# Reading the interface of a PhnB minibinder

The target is a PhnB protein from Algoriphagus, possibly just one domain of it. Its binding site combines strands, loops and short helical stretches.

Target sequence: MKIFPYLNFDGQAEEAFIFYQSIFGGEFEGGINYFKDIQGMEIPEDEQGRVMHVSLRINPHYKIMASDNMPSLGHKLIVGNNNYVSIDADTKEQGQEFFERLSADGVVEMEYQKTFWGAYFASFKDRFGVAWMINYDLKEGES

Starting binder, a helical miniprotein of 75 residues: SMSFQEFLRRFARLVKMLKEARERGDARLFEEAKRERARLARDGRSVSERHQDAVPAALRLLQQLVNLFEEEQRQ

The predicted pose of the binder on its target:
């Protein structure tokens, strides 16, 4: 069994996933599949850049995926406050880097800092409205 | 086996059918589109591994269109 985040955007999927690739690394499995490149699709001028599907393969075990809605097909996006993508950082420094880059131009809820429960932790929305948590569990003897 | 490009051409045709059925209130065209969607889902299983995630993503979009049509009929 595998579980992967699948995100929805209102036209920002390409920009968001290029941004995530610049931070996490990885490759777009199967490339970025745009609606406009599908032979026989009639795409309104203001929807030309919208993504049908993108998969960012970060490593053999993890990927994140997304699509854009298509307003011309009657799709509507409702952004809630009830879902987060949680990052378990490999090092304290990686967690700091991810926080700084992902949270840029976003809305910070909790700054990346040491907590009373023995971890460095942050929570925030990025510039695309995606909610993230970053956690780094302190190792024994680590401050 | 079906190429991803052929899958996408059939997907595009289904989108057009569902839009037309919705615009005209054409229940027969709508049921035909649902049957073709089922065939595309079965045939899409043979699409290459590198596109495996794109196939269900496209099929989900078709399902969303079906749901919108059915919701509008209830109103």
């Amino acid at each position: 069994m595998k579980i992967f985040p699948y995100l929805n955007f209102d036209g920002q999927a390409e920009e968001a996933f290029i941004f995530y690739q610049s931070i996490f690394g990885g490759e777009f499995e199967g490339g970025i599949n745009y609606f406009k490149d599908i032979q026989g699709m009639e795409i309104p001028e203001d929807e030309q850049g919208r993504v049908m599907h993108v998969s960012l393969r970060i490593n053999p075990h993890y990927k994140i995926m997304a699509s854009d809605n298509m307003p011309s097909l009657g799709h509507k996006l409702i952004v809630g406050n009830n879902n987060y993508v949680s990052i378990d950082a490999d090092t304290k420094e990686q967690g700091q880097e991810f926080f700084e880059r992902l949270s840029a131009d976003g809305v910070v809820e909790m700054e990346y800092q040491k907590t009373f429960w023995g971890a460095y932790f942050a929570s925030f929305k990025d510039r695309f409205g995606v909610a993230w948590m970053i956690n780094y569990d302190l190792k024994e003897g680590e401050s | 086996s079906m190429s991803f490009q052929e899958f996408l051409r059939r997907f595009a045709r289904l989108v057009k059918m569902l839009k037309e059925a919705r615009e005209r209130g054409d229940a027969r065209l709508f049921e035909e589109a649902k049957r073709e969607r089922a065939r595309l889902a079965r045939d899409g299983r043979s699409v290459s591994e590198r596109h495996q995630d794109a196939v269900p993503a496209a099929l989900r979009l078709l399902q969303q269109l079906v749901n919108l049509f059915e919701e509008e009929q209830r109103q």

The binder's first helix faces target residues I38 to M41, while its third runs past H53, M52 and L73. All structures and binding outcomes here are computed predictions, not measurements. Each step tests one binder mutation against the reference, the best design so far.

## Step 1: Position 60

What does R to P at position 60 do?

Result: It is predicted to be severely damaging. In the third helix, R60 hydrogen-bonds to target N8 and S67; with proline, no reliable bound arrangement emerges. Losing arginine's polar reach may matter, and proline may also distort the helix.

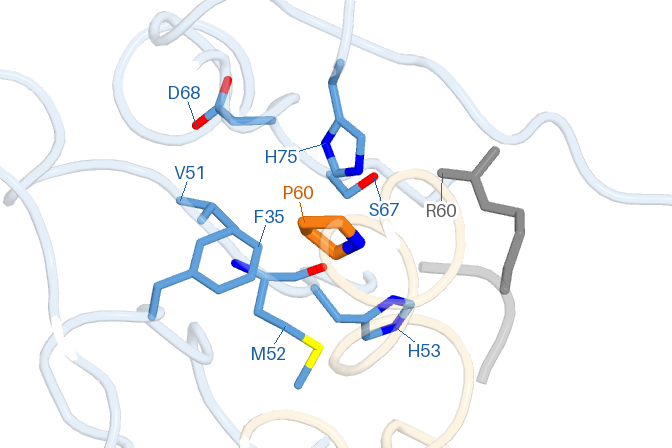
R to P at position 60, overlaid on the earlier design's pose near target H53 and S67, with the old side chain gray, the new orange and target residues blue. In every panel, a dashed line is a polar contact in that particular model; some don't hold up in repeat predictions, and the text doesn't count them.

## Step 2: Position 61

How does L to D at position 61 fare?

Result: It is predicted to be tolerated, and the reference stays. L61 rests against target F35 and M52, whereas aspartate touches L73 and H75 and hydrogen-bonds to H75. The polar contact may offset the lost hydrophobic packing.

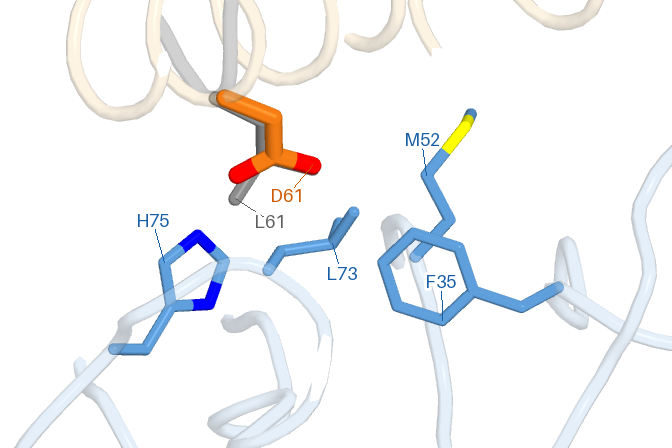
L to D at position 61, with target F35, M52, L73 and H75.

## Step 3: Position 68

What follows from L to I at position 68?

Result: Computed binding holds steady, so leucine stays. Both side chains lie against target G74, suggesting that either hydrophobic shape can cover this exposed stretch of backbone.

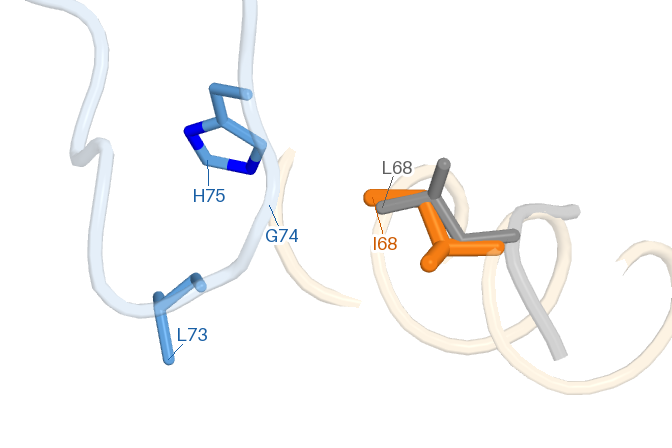
L to I at position 68, beside target L73, G74 and H75.

## Step 4: Position 9

Does R to K at position 9 matter?

Result: The mutation is neutral in silico and is not kept. Lysine preserves this first-helix contact with target Q39 and adds a hydrogen bond to it, apparently of little value.

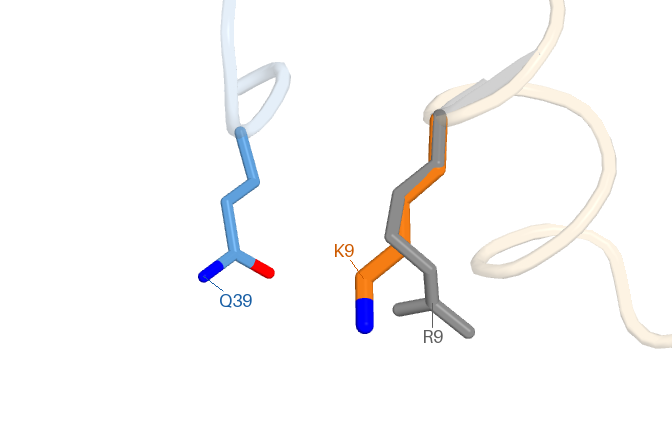
R to K at position 9, beside target Q39.

## Step 5: Position 53

What is the effect of D to L at position 53?

Result: It is predicted to diminish binding. Binder D53 touches target H53 and M65 and forms a salt bridge with K63, though it sits near the like-charged E29. Leucine retains only M65, and binder H51 and A58 also lose contacts. The salt bridge and packing probably outweigh the repulsion.

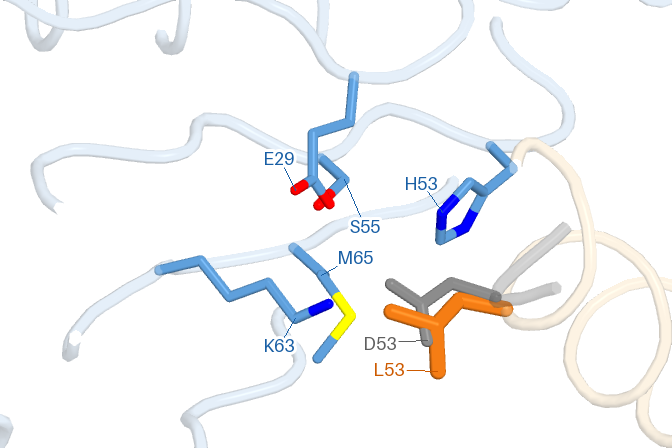
D to L at position 53, with target E29, H53, K63 and M65.

## Step 6: Position 16

How does K to I at position 16 compare?

Result: Predicted binding is about the same, and lysine stays. K16 has no lasting partner at this stage. Isoleucine only grazes target G40, while binder A12 loses its contact with that residue.

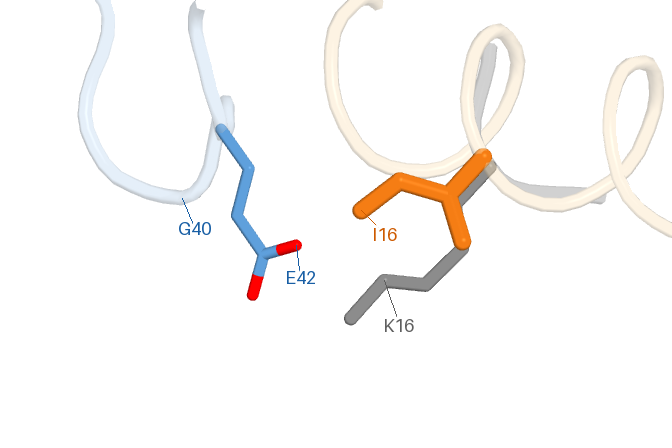
K to I at position 16, near target G40 and E42.

## Step 7: Position 9

What happens with R to E at position 9?

Result: The charge reversal is predicted to be tolerated but is not adopted. Glutamate merely brushes target Q39, which suggests that arginine's closer contact contributes little.

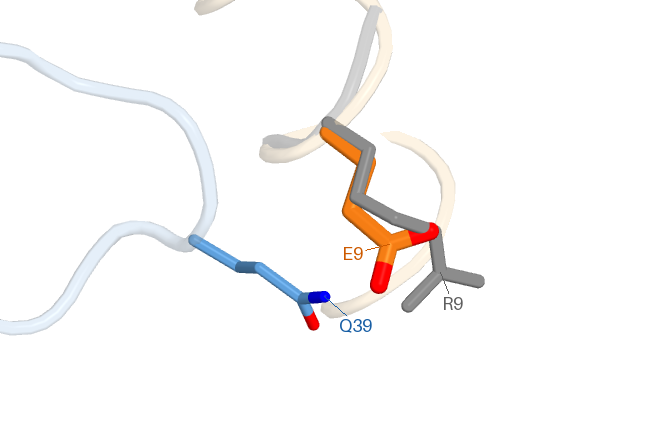
R to E at position 9, near target Q39.

## Step 8: Position 65

What does L to N at position 65 do?

Result: Computed binding goes up sharply, and this design becomes the reference. Leucine simply leans on target L73, whereas asparagine hydrogen-bonds to the L73 backbone and to H75. Binder R22 also gains a hydrogen bond to that backbone, and binder F11 reaches target F35. A small amide, able to donate and accept hydrogen bonds, seems well matched to the polar groups here.

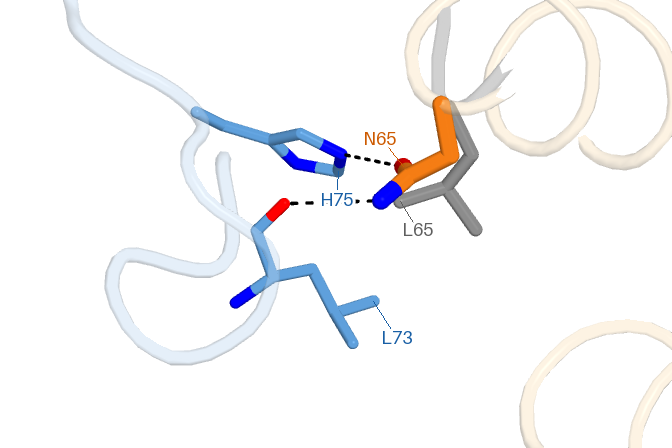
L to N at position 65, with target L73 and H75.

## Step 9: Position 61

How does L to F at position 61 fare?

Result: The mutation is computed to be neutral, so leucine remains. L61 now touches target F35 and H75, and phenylalanine adds M70 and L73. However, binder N65 loses its hydrogen bond to the L73 backbone, and binder R60 its bond to target S67. These losses may cancel the extra packing.

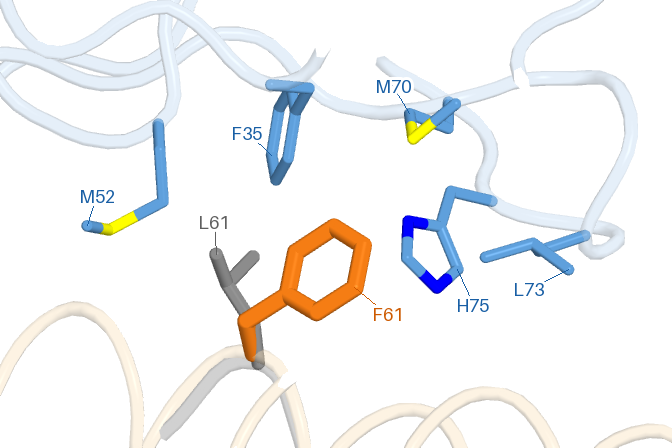
L to F at position 61, with target F35, M70, L73 and H75.

## Step 10: Position 56

What follows from P to A at position 56?

Result: The variant outperforms the reference in silico and replaces it, carrying N65 forward. Neither residue makes steady target contact, so the effect is probably indirect: alanine may regularize the third helix. Binder K16 gains a salt bridge with target E42, and binder F11 and K19 meet target M52 and L73, respectively. Binder H51, A57 and R60 give up contacts.

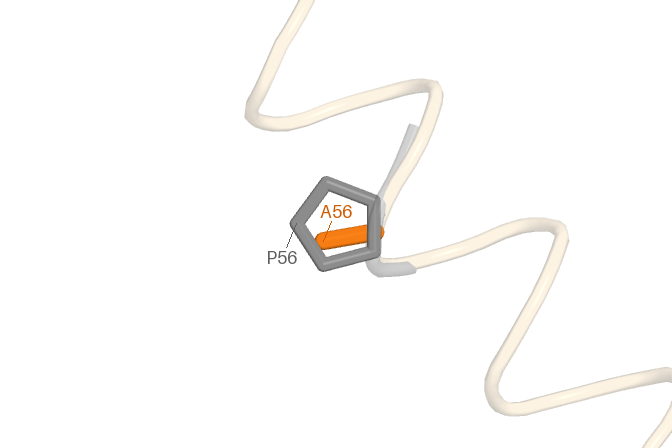
P to A at position 56, with no target residue close enough to draw.

## Step 11: Position 68

What is the effect of L to N at position 68?

Result: It is computed to be strongly unfavorable. Asparagine scarcely reaches target G74, and binder K19 and R22 lose their hold on target L73. The K16 salt bridge also disappears. Since isoleucine is tolerated, hydrophobic bulk appears to be what this position needs.

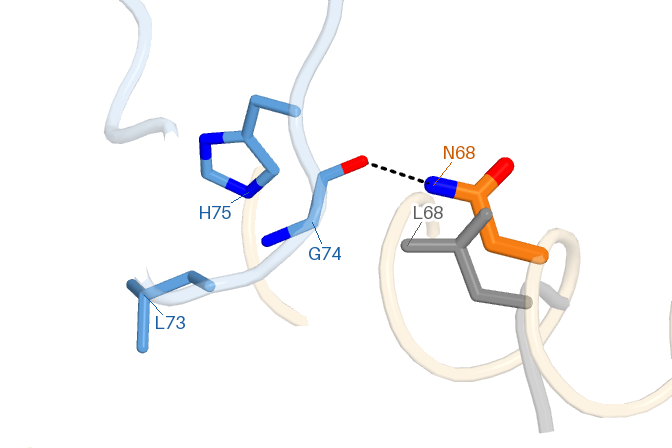
L to N at position 68, beside target L73, G74 and H75.

## Step 12: Position 15

How does V to Y at position 15 compare?

Result: It underperforms badly in silico. Both residues touch target M41 and L73 from the first helix, but with tyrosine the salt bridge between binder K16 and target E42 is lost. The large ring may crowd this spot, although the contacts alone do not explain so large a drop.

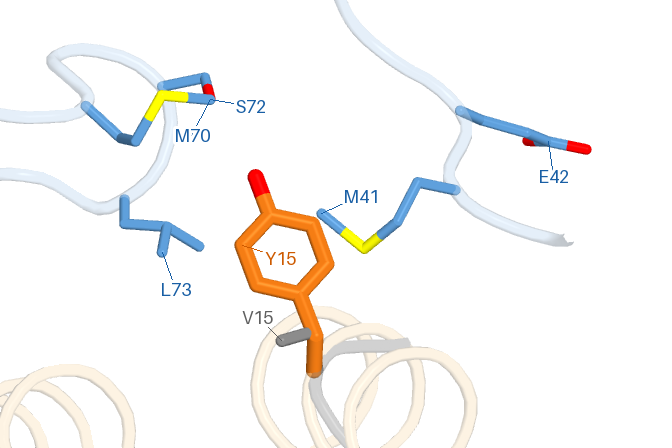
V to Y at position 15, with target M41, E42 and L73.

## Step 13: Position 9

Does R to S at position 9 matter?

Result: Computed binding is essentially unchanged, and arginine stays. R9 by now only skims target Q39, and serine has no stable partner. With lysine and glutamate also tolerated, the position looks peripheral.

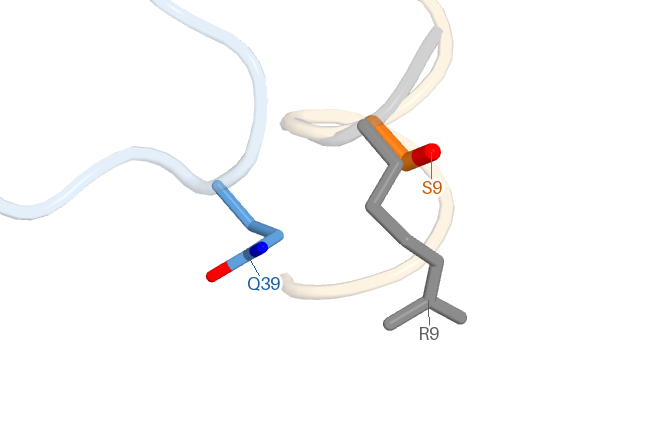
R to S at position 9, near target Q39.

## Step 14: Position 43

What happens with D to E at position 43?

Result: It is predicted to be tolerated and is not kept. This second-helix position makes no sustained target contact with either residue, and the charge is conserved.

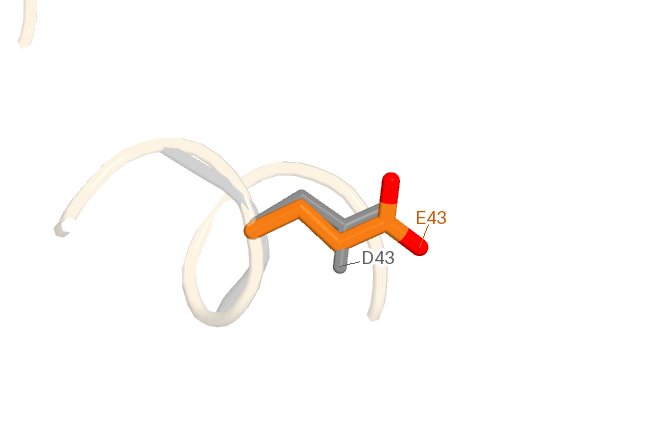
D to E at position 43, with no target residue close enough to draw.

## Step 15: Position 12

What does A to D at position 12 do?

Result: Computed binding goes down steeply. A12 nestles against target G40 and M41, while aspartate keeps only M41. Binder K16 trades its salt bridge with target E42 for a hydrogen bond to the G40 backbone. A larger, charged group probably fits poorly so close to this loop.

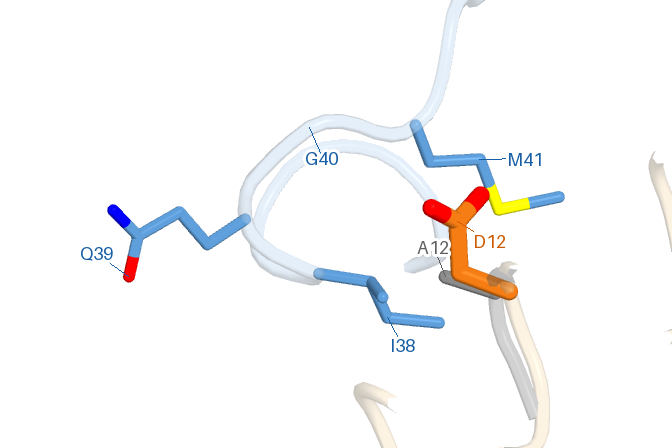
A to D at position 12, beside target I38, Q39, G40 and M41.

## Step 16: Position 60

How does R to Y at position 60 fare?

Result: It is predicted to diminish binding greatly. R60 only lightly touches target S67 in this reference; tyrosine makes no steady contact, and binder K19 leaves target L73. These small changes do not explain the drop. As proline also fares badly, arginine's charge or flexible reach may matter.

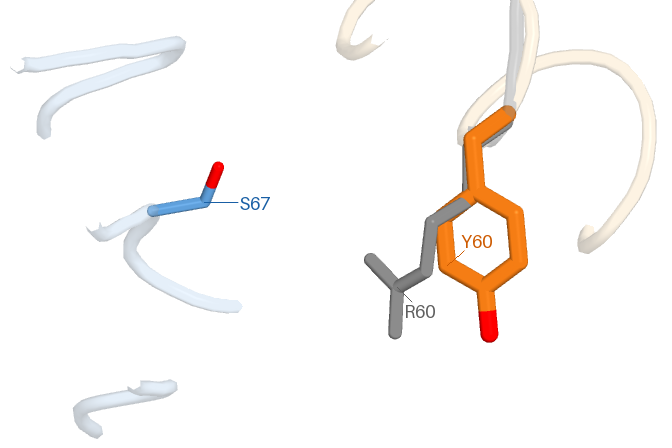
R to Y at position 60, near target S67.

## What this target wants

The best design carries L to N at position 65 and P to A at position 56. It far outperforms the start in silico, with a confidently predicted interface.

Final sequence: SMSFQEFLRRFARLVKMLKEARERGDARLFEEAKRERARLARDGRSVSERHQDAVAAALRLLQQNVNLFEEEQRQ

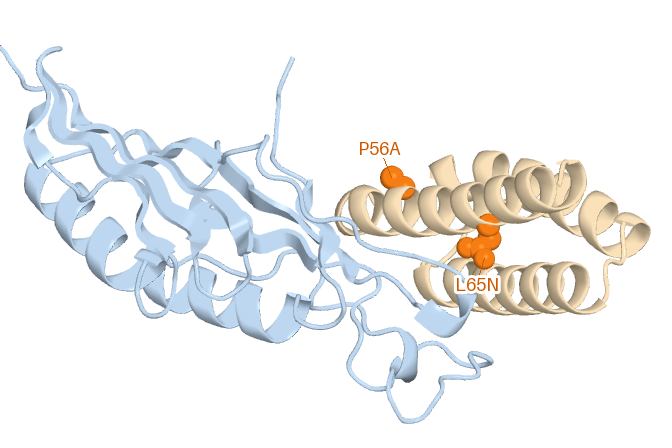
The final complex, with the target pale blue, the binder pale orange and side chains that differ from the start as orange spheres.

On the first helix, the predictions favor small, nonpolar A12 and V15 against the target loop around M41. Binder F4, L8 and F11 add packing, K16 pairs with target E42, and R22 bonds to the target L73 backbone, though these contributions are not isolated.

On the third helix, they favor a hydrogen-bonding N65 facing target L73 and H75, a hydrophobic leucine or isoleucine at 68 over target G74, and an acidic D53 beside target K63. Alanine is preferred to proline at 56, and arginine to both alternatives tried at 60. Binder positions 9, 43 and 61 accept every mutation tested.

The predictions argue against aspartate at 12, a bulky ring at 15, leucine at 53 or 65, proline or tyrosine at 60, and asparagine at 68.